The surface covered by this nanobody was mostly helical, with hydrophobic side chains set among charged and polar ones. It belonged to a Rhizophagus protein, the IMS import disulfide relay-system CHCH-CHCH-like Cx9C domain-containing protein, possibly just one domain of it. All structures and binding effects here were computed, so treat them as plausible estimates rather than measurements.

Target sequence: MESTLEFVIKHCSTQLELYQRCIENNPKERYNCQKEKNELSKCSEDNNPLLKQIKEQCNEIIQAFEKCLNENETNPEKYCISLLRDLYDCTENVAAKINKKGK

Starting nanobody: QVQLVESGGGLVQAGGSLRLSCAASGRTSNLLAFGWFRQAPGKEREFVAVVMWRSGSTDYAHSVKGRFTISRDNAKNTVYLQMNSLKPEDTAVYYCAVTDGGVSLYGLGYWGQGTQVTVSS

Predicted complex (target, then binder):
């Protein structure tokens, strides 16, 4: 099975490049890159059922982690680490369901 | 993009030690965290350890706490996993992963191909 990253690189490379370039140019003002993020999200989710399910089923954790990163850009502390663990647990659980019985 | 190269796996007797390395190259200016994960035969992939790239804060799975240590070498863009007091249940393919600032879509980040660790009794 193609990894999530391999899929995005193959099918959404333009959107990925634009988003990453925007983030590199706006390291403290990532909200300036919301348009690029939305375009990457749309490409990825429209073309990858796993990514769509991850967004749908893990949205609260995704939002919490993003908020934590925005609030702690200079000092991502122990708090954001636990949210990263929660995010990984959620995304791996979704992936496991799709591989066995999930939709 | 980011490329990850893992190394250091192998066969080791129970009670022994191994040190895994993961070197990152490419677009490394926006990295947030490095992690190690593992997948044993017939099991789901599980979290092992993570280090936050800027602060150096770490966290560990309960099953490895006290035995494994994650560390970072800023000069080499490399993260290490020192694995001590290895047990047969640590046998798995170990994956390095890195998370960048775009987590909402790609919280899994960039992944290496994995390195096999086999612990014999």
């Amino acid at each position: 099975m193609e990894s999530t990253l391999e899929f995005v690189i193959k099918h959404c490379s333009t959107q990925l490049e634009l988003y990453q370039r925007c983030i590199e140019n706006n390291p403290k003002e990532r909200y300036n890159c919301q348009k690029e993020k939305n375009e990457l999200s749309k490409c990825s989710e429209d073309n990858n059922p796993l990514l769509k399910q991850i967004k749908e089923q893990c949205n609260e954790i995704i939002q919490a982690f993003e908020k934590c990163l925005n609030e702690n850009e200079t000092n991502p502390e122990k708090y954001c680490i636990s949210l990263l663990r929660d995010l990984y647990d959620c995304t791996e659980n979704v992936a496991a369901k799709i591989n066995k019985k999930g939709k | 993009q980011v490329q990850l190269v893992e190394s250091g796996g192998g066969l080791v007797q129970a009670g022994g030690s191994l040190r895994l390395s993961c070197a990152a190259s490419g677009r490394t200016s926006n990295l947030l965290a490095f992690g190690w994960f593992r997948q044993a035969p017939g099991k789901e992939r599980e979290f092992v350890a993570v280090v936050m790239w800027r602060s150096g804060s770490t966290d560990y799975a309960h099953s490895v706490k006290g035995r494994f240590t994650i560390s970072r070498d800023n000069a080499k863009n490399t993260v290490y996993l020192q694995m001590n007091s290895l047990k047969p249940e640590d046998t798995a393919v170990y994956y390095c992963a890195v998370t960048d600032g775009g987590v909402s879509l790609y919280g899994l980040g960039y992944w290496g191909q994995g390195t096999q660790v086999t612990v014999s009794s």

Numbering runs sequentially along each chain, not by an antibody scheme. Mutations were always in the binder, and each mutant was built on and compared with the best design so far, the working design.

With Ser57Phe, Gly101Leu and Ser104Pro, the binder was predicted to hold the target more tightly. In CDR2, Ser57 had grazed target Ile81, whereas Phe57 rested on Lys78. In CDR3, Leu101 packed against target Arg30, replacing the glycine's backbone hydrogen bond, and Pro104 reached Leu40 where serine had no steady partner. Added nonpolar contact plausibly helped, though no single mutation could be credited. This became the working design.

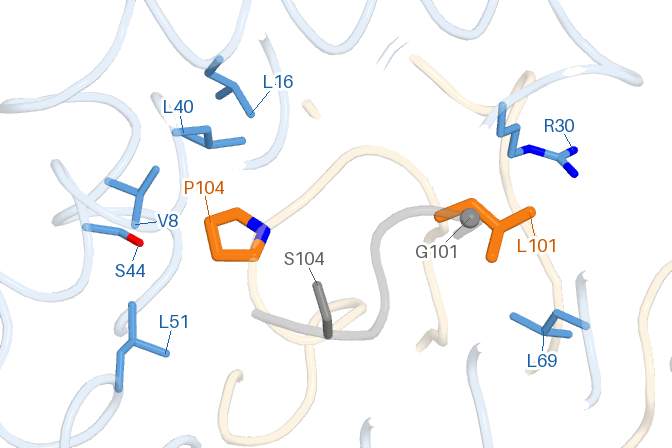
Gly101Leu and Ser104Pro near target Arg30 and Leu40, with old side chains in gray, new ones in orange and target residues in blue. Dashes in these pictures mark polar contacts in a single prediction; a bond that most other predictions lack is treated as absent in the text.

For the Arg27Leu and Ser55Gly mutant, predicted affinity fell sharply, and no reliable complex emerged. Arg27 in CDR1 had formed salt bridges to target Glu17 and Glu24 and a hydrogen bond to Gln20, none of which a leucine side chain can make. That seemed the likelier cause, since Ser55 had only brushed target Glu77.

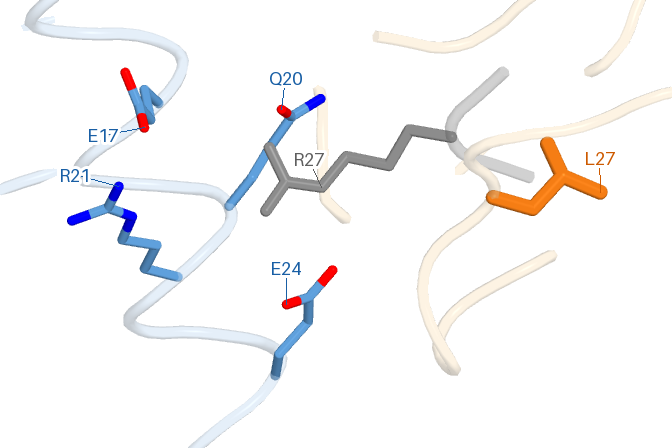
Arg27Leu beside target Glu17, Gln20, Arg21 and Glu24.

The modelled effect of Asn30Val was severely detrimental, leaving the binder's placement uncertain. Asn30 in CDR1 had packed on target Ile23, seemingly a good neighbor for valine, so the contact did not explain the result. The loop may have depended on asparagine's polarity or backbone preferences.

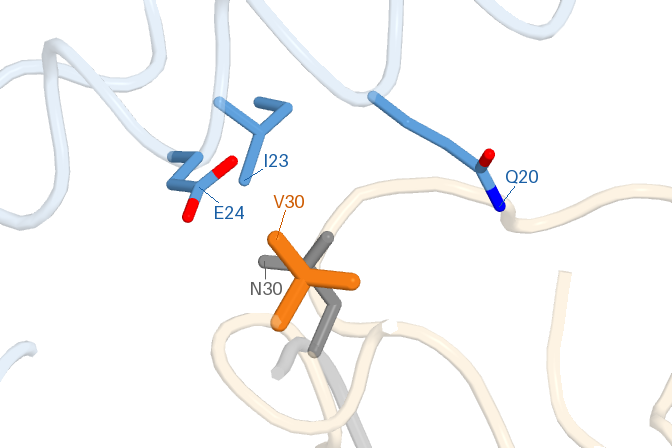
Asn30Val beside target Gln20, Ile23 and Glu24.

When the binder took on Val50Glu and Arg54Phe in CDR2, the predicted result was a large loss of binding, with no dependable pose. Val50 had lain against target Ile81 and Tyr88, an awkward place to bury a carboxylate. Arg54 had only skimmed target Glu77, but phenylalanine removed a positive charge near acidic residues. Either could have hurt.

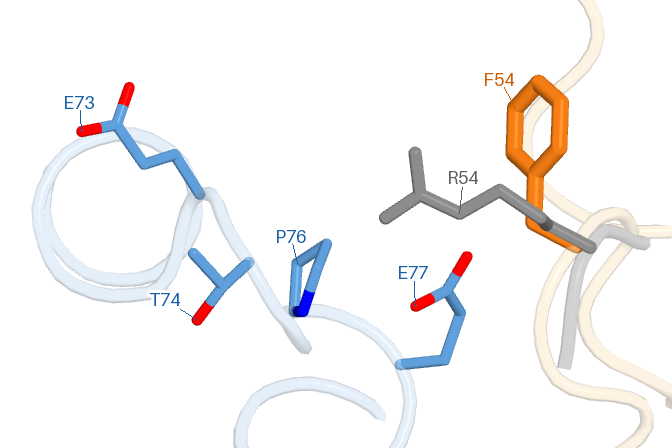
Arg54Phe, laid onto the earlier design's pose, near target Glu73 and Glu77.

In the modelled complex, the Tyr110Asn mutant bound more favorably than the working design and replaced it. Like the tyrosine, this CDR3 asparagine packed on target Leu5, and it added a hydrogen bond to Ser3. The backbone of binder Trp53 also bonded to target Glu77, so the gain may have come partly from resettling elsewhere.

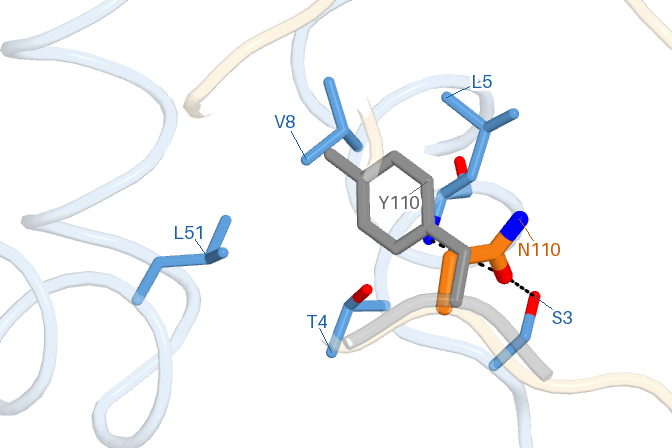
Tyr110Asn beside target Ser3, Thr4 and Leu5.

Once Leu32Met and Gly102His were introduced, the computed verdict was severe impairment, without a credible binding mode. Leu32 in CDR1 had packed on target Glu77, and the backbone of Gly102 in CDR3 had hydrogen bonded to Gln20. A histidine might have crowded that close approach, but the methionine could not be cleared of blame.

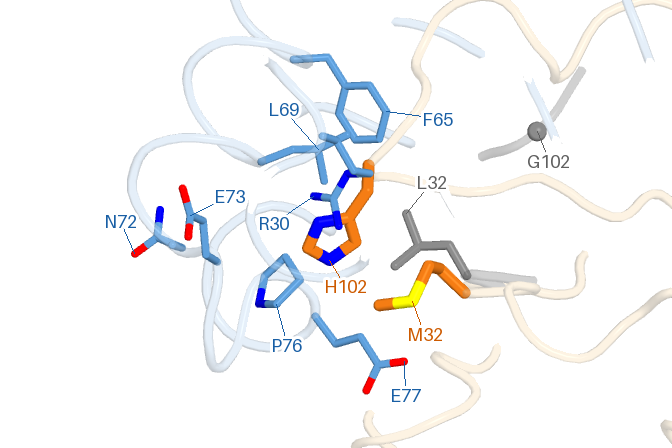
Gly102His and Leu32Met, laid onto the earlier design's pose, with target Arg30, Leu69 and Glu77.

Carrying Leu32Ile and Gly109Trp, the binder was expected to grip more tightly. Position 32 moved from target Glu77 to Leu69, a better match for an aliphatic side chain. Trp109 gave up the glycine's backbone bond to target Thr4 and packed on Leu84. Binder Leu108 and Trp111 also picked up target Leu51 and Tyr88. These hydrophobic gains apparently outweighed losses that included a salt bridge from binder Glu44 to target Lys100. Both mutations were kept.

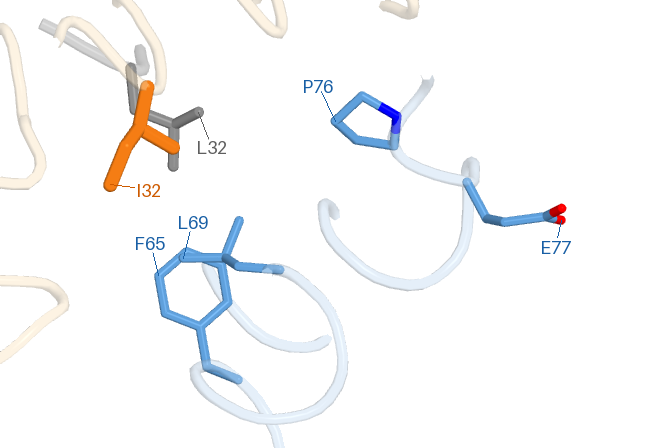
Leu32Ile among target Phe65, Leu69, Pro76 and Glu77.

The Pro104Ser and Trp109Phe mutant had lower predicted affinity than the working design. Pro104 had by then nestled against target Val8, Leu40 and Ser44, with a backbone bond to Ser41, while serine merely grazed Phe65. Phe109 still packed on target Leu84 and added Tyr88, which pointed to the loss of proline's packing and rigidity as the likelier problem.

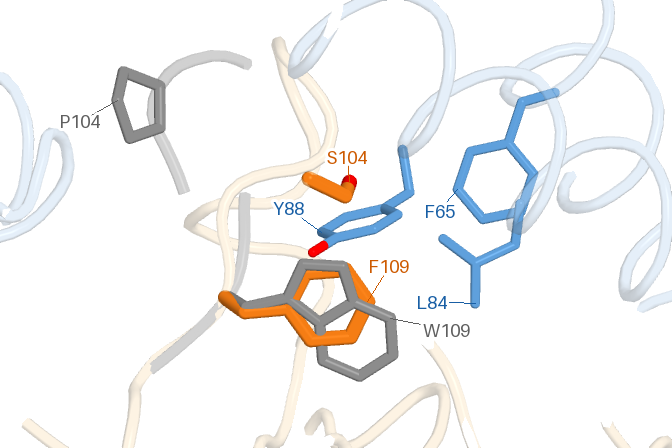
Pro104Ser and Trp109Phe, with the old binder laid onto the new pose, near target Phe65, Leu84 and Tyr88.

The combined effect of Asn30Ser, Leu105Ile and Asn110Phe on predicted binding was strongly unfavorable. Ser30 kept only a faint touch on target Ile23. Leu105 had packed on target Ile54, Lys55 and Ile62, but Ile105 sat by Lys37 and Ser41, and binder Leu108 lost target Leu51. Phe110 stayed on Leu5. CDR3 seemed to have shifted, though the responsible mutation was unclear.

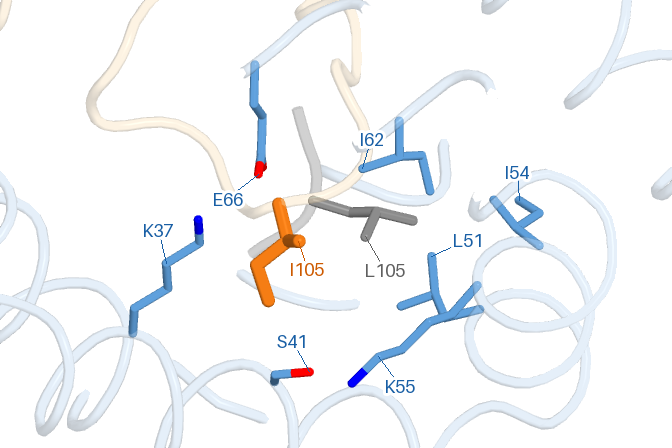
Leu105Ile with target Lys37, Ser41, Ile54, Lys55 and Ile62.

Giving the binder Asn30Glu, Val50Met and Asp59Phe produced a heavy predicted loss and no trustworthy complex. Asp59 in CDR2 had packed on target Ile81 and paired with Arg85, a salt bridge phenylalanine could not retain. Asn30, the partner of target Ile23, went too, while Val50 had been only loosely near Ile81 and Leu84. The damage could not be apportioned.

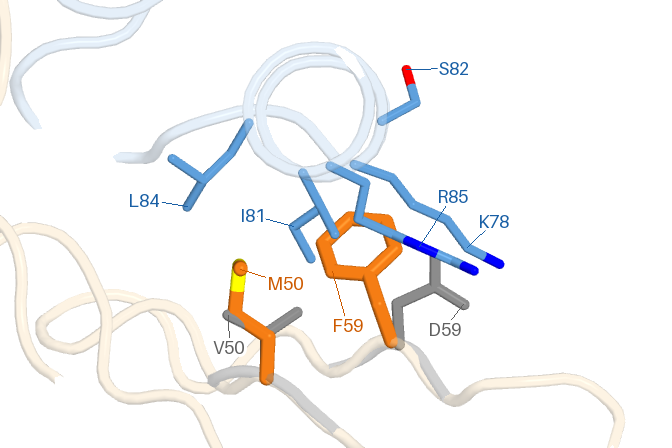
Asp59Phe and Val50Met, laid onto the earlier design's pose, near target Ile81, Leu84 and Arg85.

Modelled against the target, the Leu105Ile and Asn110Tyr mutant bound more favorably and became the working design. This time Ile105 stayed on target Lys55 and Ile62. The restored Tyr110 packed on target Leu5 and Ile9 and hydrogen bonded to Gln20, and binder Pro104 and Leu108 also reached Leu5. Asparagine had beaten tyrosine earlier, so the preference at 110 probably depended on the surrounding residues.

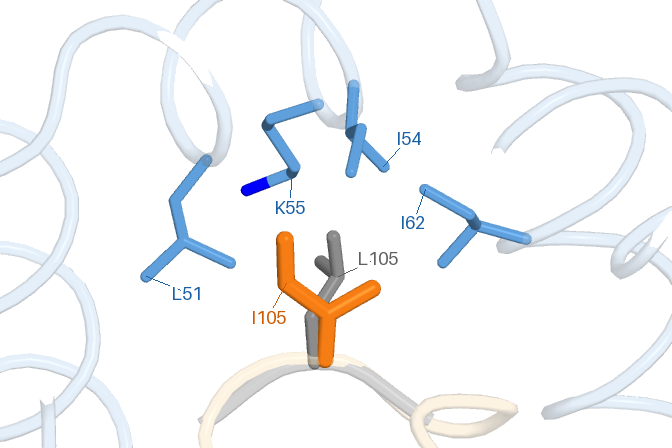
Leu105Ile beside target Leu51, Ile54, Lys55 and Ile62.

With Met52Leu and Leu101Pro in place, the prediction was major impairment and no settled pose. Met52 in CDR2 had lain across target Glu77 and Ile81. Leu101 had packed on target Arg30 and made a backbone hydrogen bond to Tyr19. Proline lacks an amide hydrogen and restricts the backbone, so it may have distorted CDR3, although the branched Leu52 might also have fitted poorly.

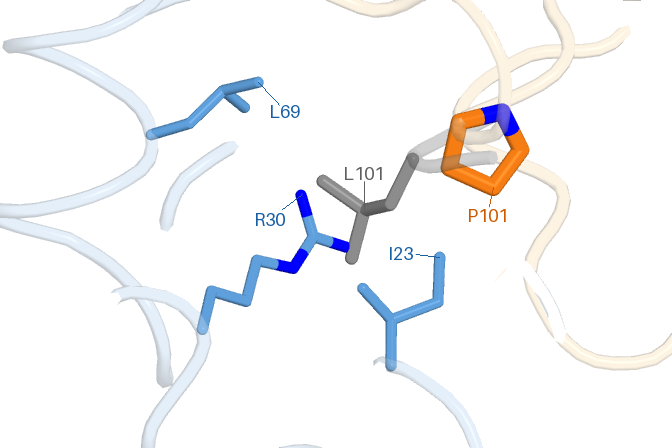
Leu101Pro near target Ile23, Arg30 and Leu69.

Arg27Tyr together with Ile105Leu was predicted to bind far more loosely, with no convincing placement. Ile105 had packed on target Lys55 and Ile62, but leucine had served there before. Suspicion therefore fell on Tyr27, which could not replace arginine's charge pairing with target Glu17 and Glu24.

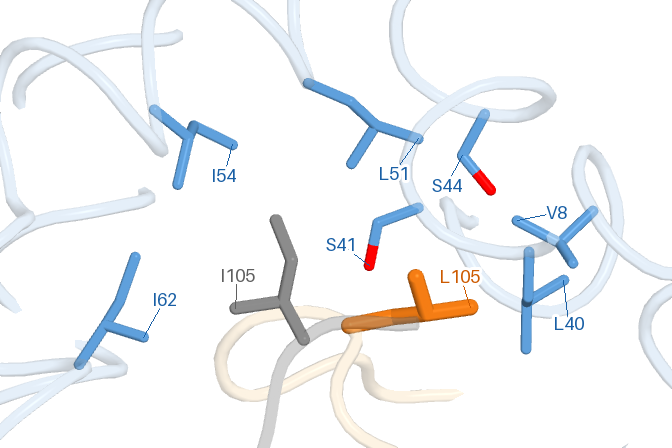
Ile105Leu with target Leu40, Leu51, Ile54 and Ile62.

For Gly107Met, computed affinity dropped steeply. Gly107 in CDR3 had been in slight contact with target Phe65, Leu84 and Leu87, whereas methionine packed on Val8, Ser44 and Leu51. Meanwhile binder Arg45 lost its backbone bond to target Tyr88, Thr99 left Leu84, and Pro104 left Leu5. The side chain seemingly found room only by displacing the loop.

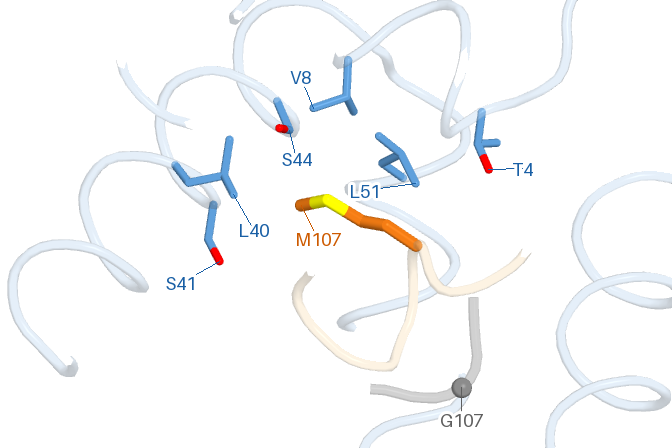
Gly107Met, with the old binder laid onto the new pose, near target Val8, Ser44 and Leu51.

The effect of Ser55Asp and Val103Asp on modelled binding was detrimental. Ser55 had hydrogen bonded to target Glu77, while Asp55, perhaps repelled by it, packed on Pro76 instead. Val103 had rested on target Leu5, which aspartate hardly reached, and binder Tyr110 lost its bond to Gln20. Neither site looked suited to negative charge.

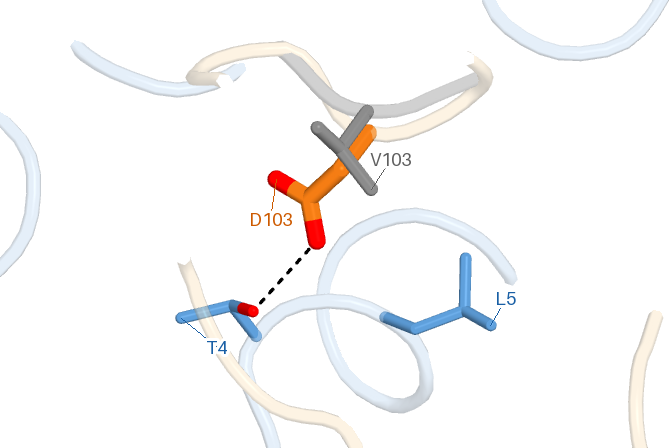
Val103Asp beside target Thr4 and Leu5.

When the binder received Arg27Met, Ile105Thr and Gly107Gln, predicted binding collapsed and the pose was unresolved. Methionine removed the charge facing target Glu17 and Glu24, threonine offered less nonpolar surface to Lys55 and Ile62, and glutamine added bulk where glycine had sat near Phe65, Leu84 and Leu87. Any of these might have sufficed.

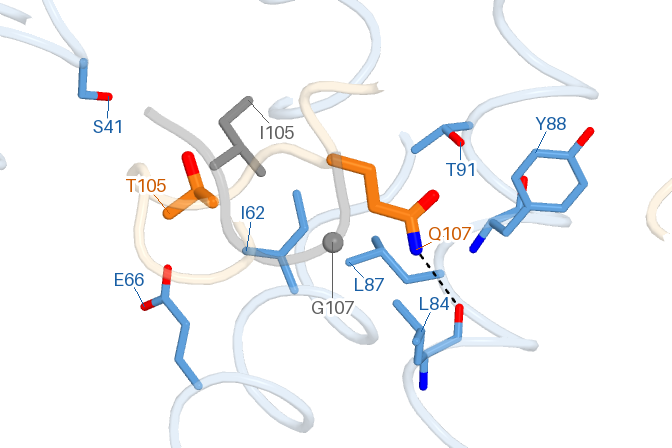
Gly107Gln and Ile105Thr with target Ile62, Glu66, Leu84 and Leu87.

In the computed complex, the Ser29Tyr, Asn30Ser and Ser55Tyr mutant bound much less favorably. Ser29 had scarcely met target Glu24, but Tyr29 packed there and bonded to Gln20, apparently at the expense of binder Arg27, which lost Gln20. Ser30 let go of target Ile23. Tyr55 kept the backbone bond to target Glu77 and reached Thr74 and Asn75, but these additions seemingly could not offset the disturbance in CDR1.

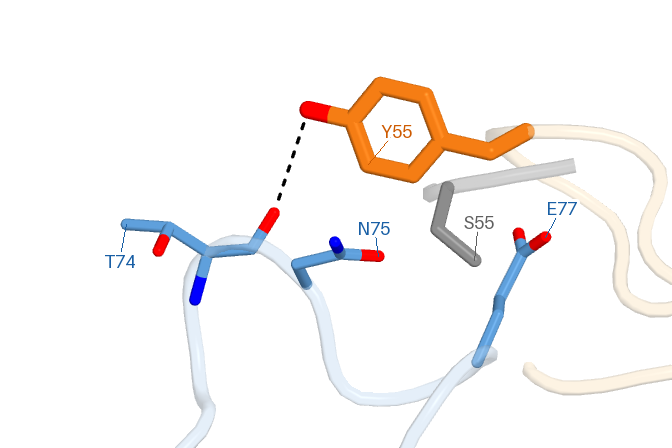
Ser55Tyr beside target Thr74, Asn75 and Glu77.

With Asp59Glu introduced, the predicted verdict was essentially no change, and the working design stayed as it was. Glutamate preserved the packing on target Ile81 and the salt bridge to Arg85, also leaning against that arginine. The site appeared to accept either length of acidic side chain.

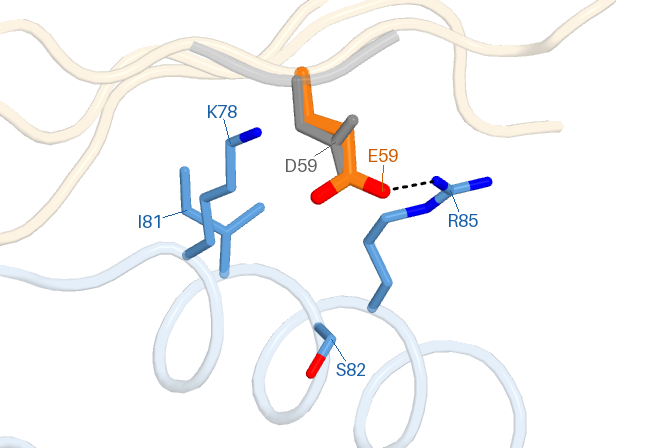
Asp59Glu beside target Ile81 and Arg85.

The best design overall came from the Leu105Ile and Asn110Tyr step. It differed from the start by Leu32Ile, Ser57Phe, Gly101Leu, Ser104Pro, Leu105Ile and Gly109Trp, and was predicted to bind far better, with a confidently modelled interface.

Final nanobody: QVQLVESGGGLVQAGGSLRLSCAASGRTSNLIAFGWFRQAPGKEREFVAVVMWRSGFTDYAHSVKGRFTISRDNAKNTVYLQMNSLKPEDTAVYYCAVTDLGVPIYGLWYWGQGTQVTVSS

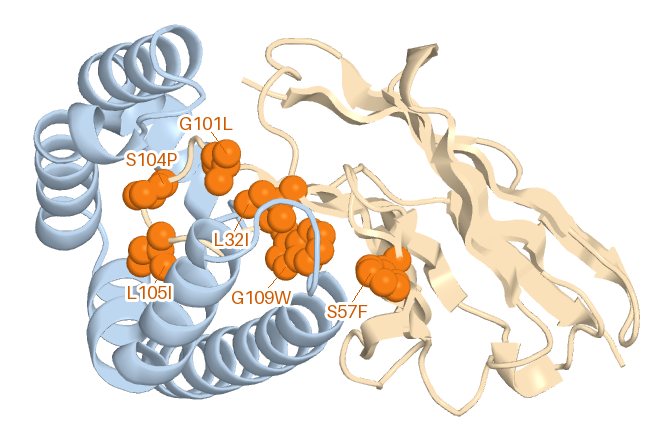
The whole final complex, with the target in pale blue, the binder in pale orange and side chains that differ from the start as orange spheres.

Taken together, the predictions favored a largely hydrophobic CDR3 spread across the target's helices. That meant Val103 and Leu108 on target Leu5, Pro104 against Val8 and Leu40, an aliphatic residue at 105 on Ile62, and Trp109 on Leu84. Tyr110 suited Leu5, Ile9 and Gln20 in this setting, and the unmutated Tyr106 lay on Phe65 and Leu69. Outside that loop, binder Ile32 covered target Leu69, Met52 covered Ile81, and framework Phe37 and Trp111 covered Tyr88.

Around this core, the models favored matched polar partners: binder Arg27 for target Glu17 and Glu24, Arg54 for Glu73, Ser55 for Glu77, and either acid at 59 for Arg85. They argued against replacing Asn30 or enlarging Gly107, each of which was costly even as a lone mutation. With less certainty, since these changes came in combinations, they also disfavored removing the charge at 27 or 59, bulk at 102, proline at 101, and acids at 50, 55 or 103. New contacts tended to be poor value when they displaced the ones already holding the loops in place.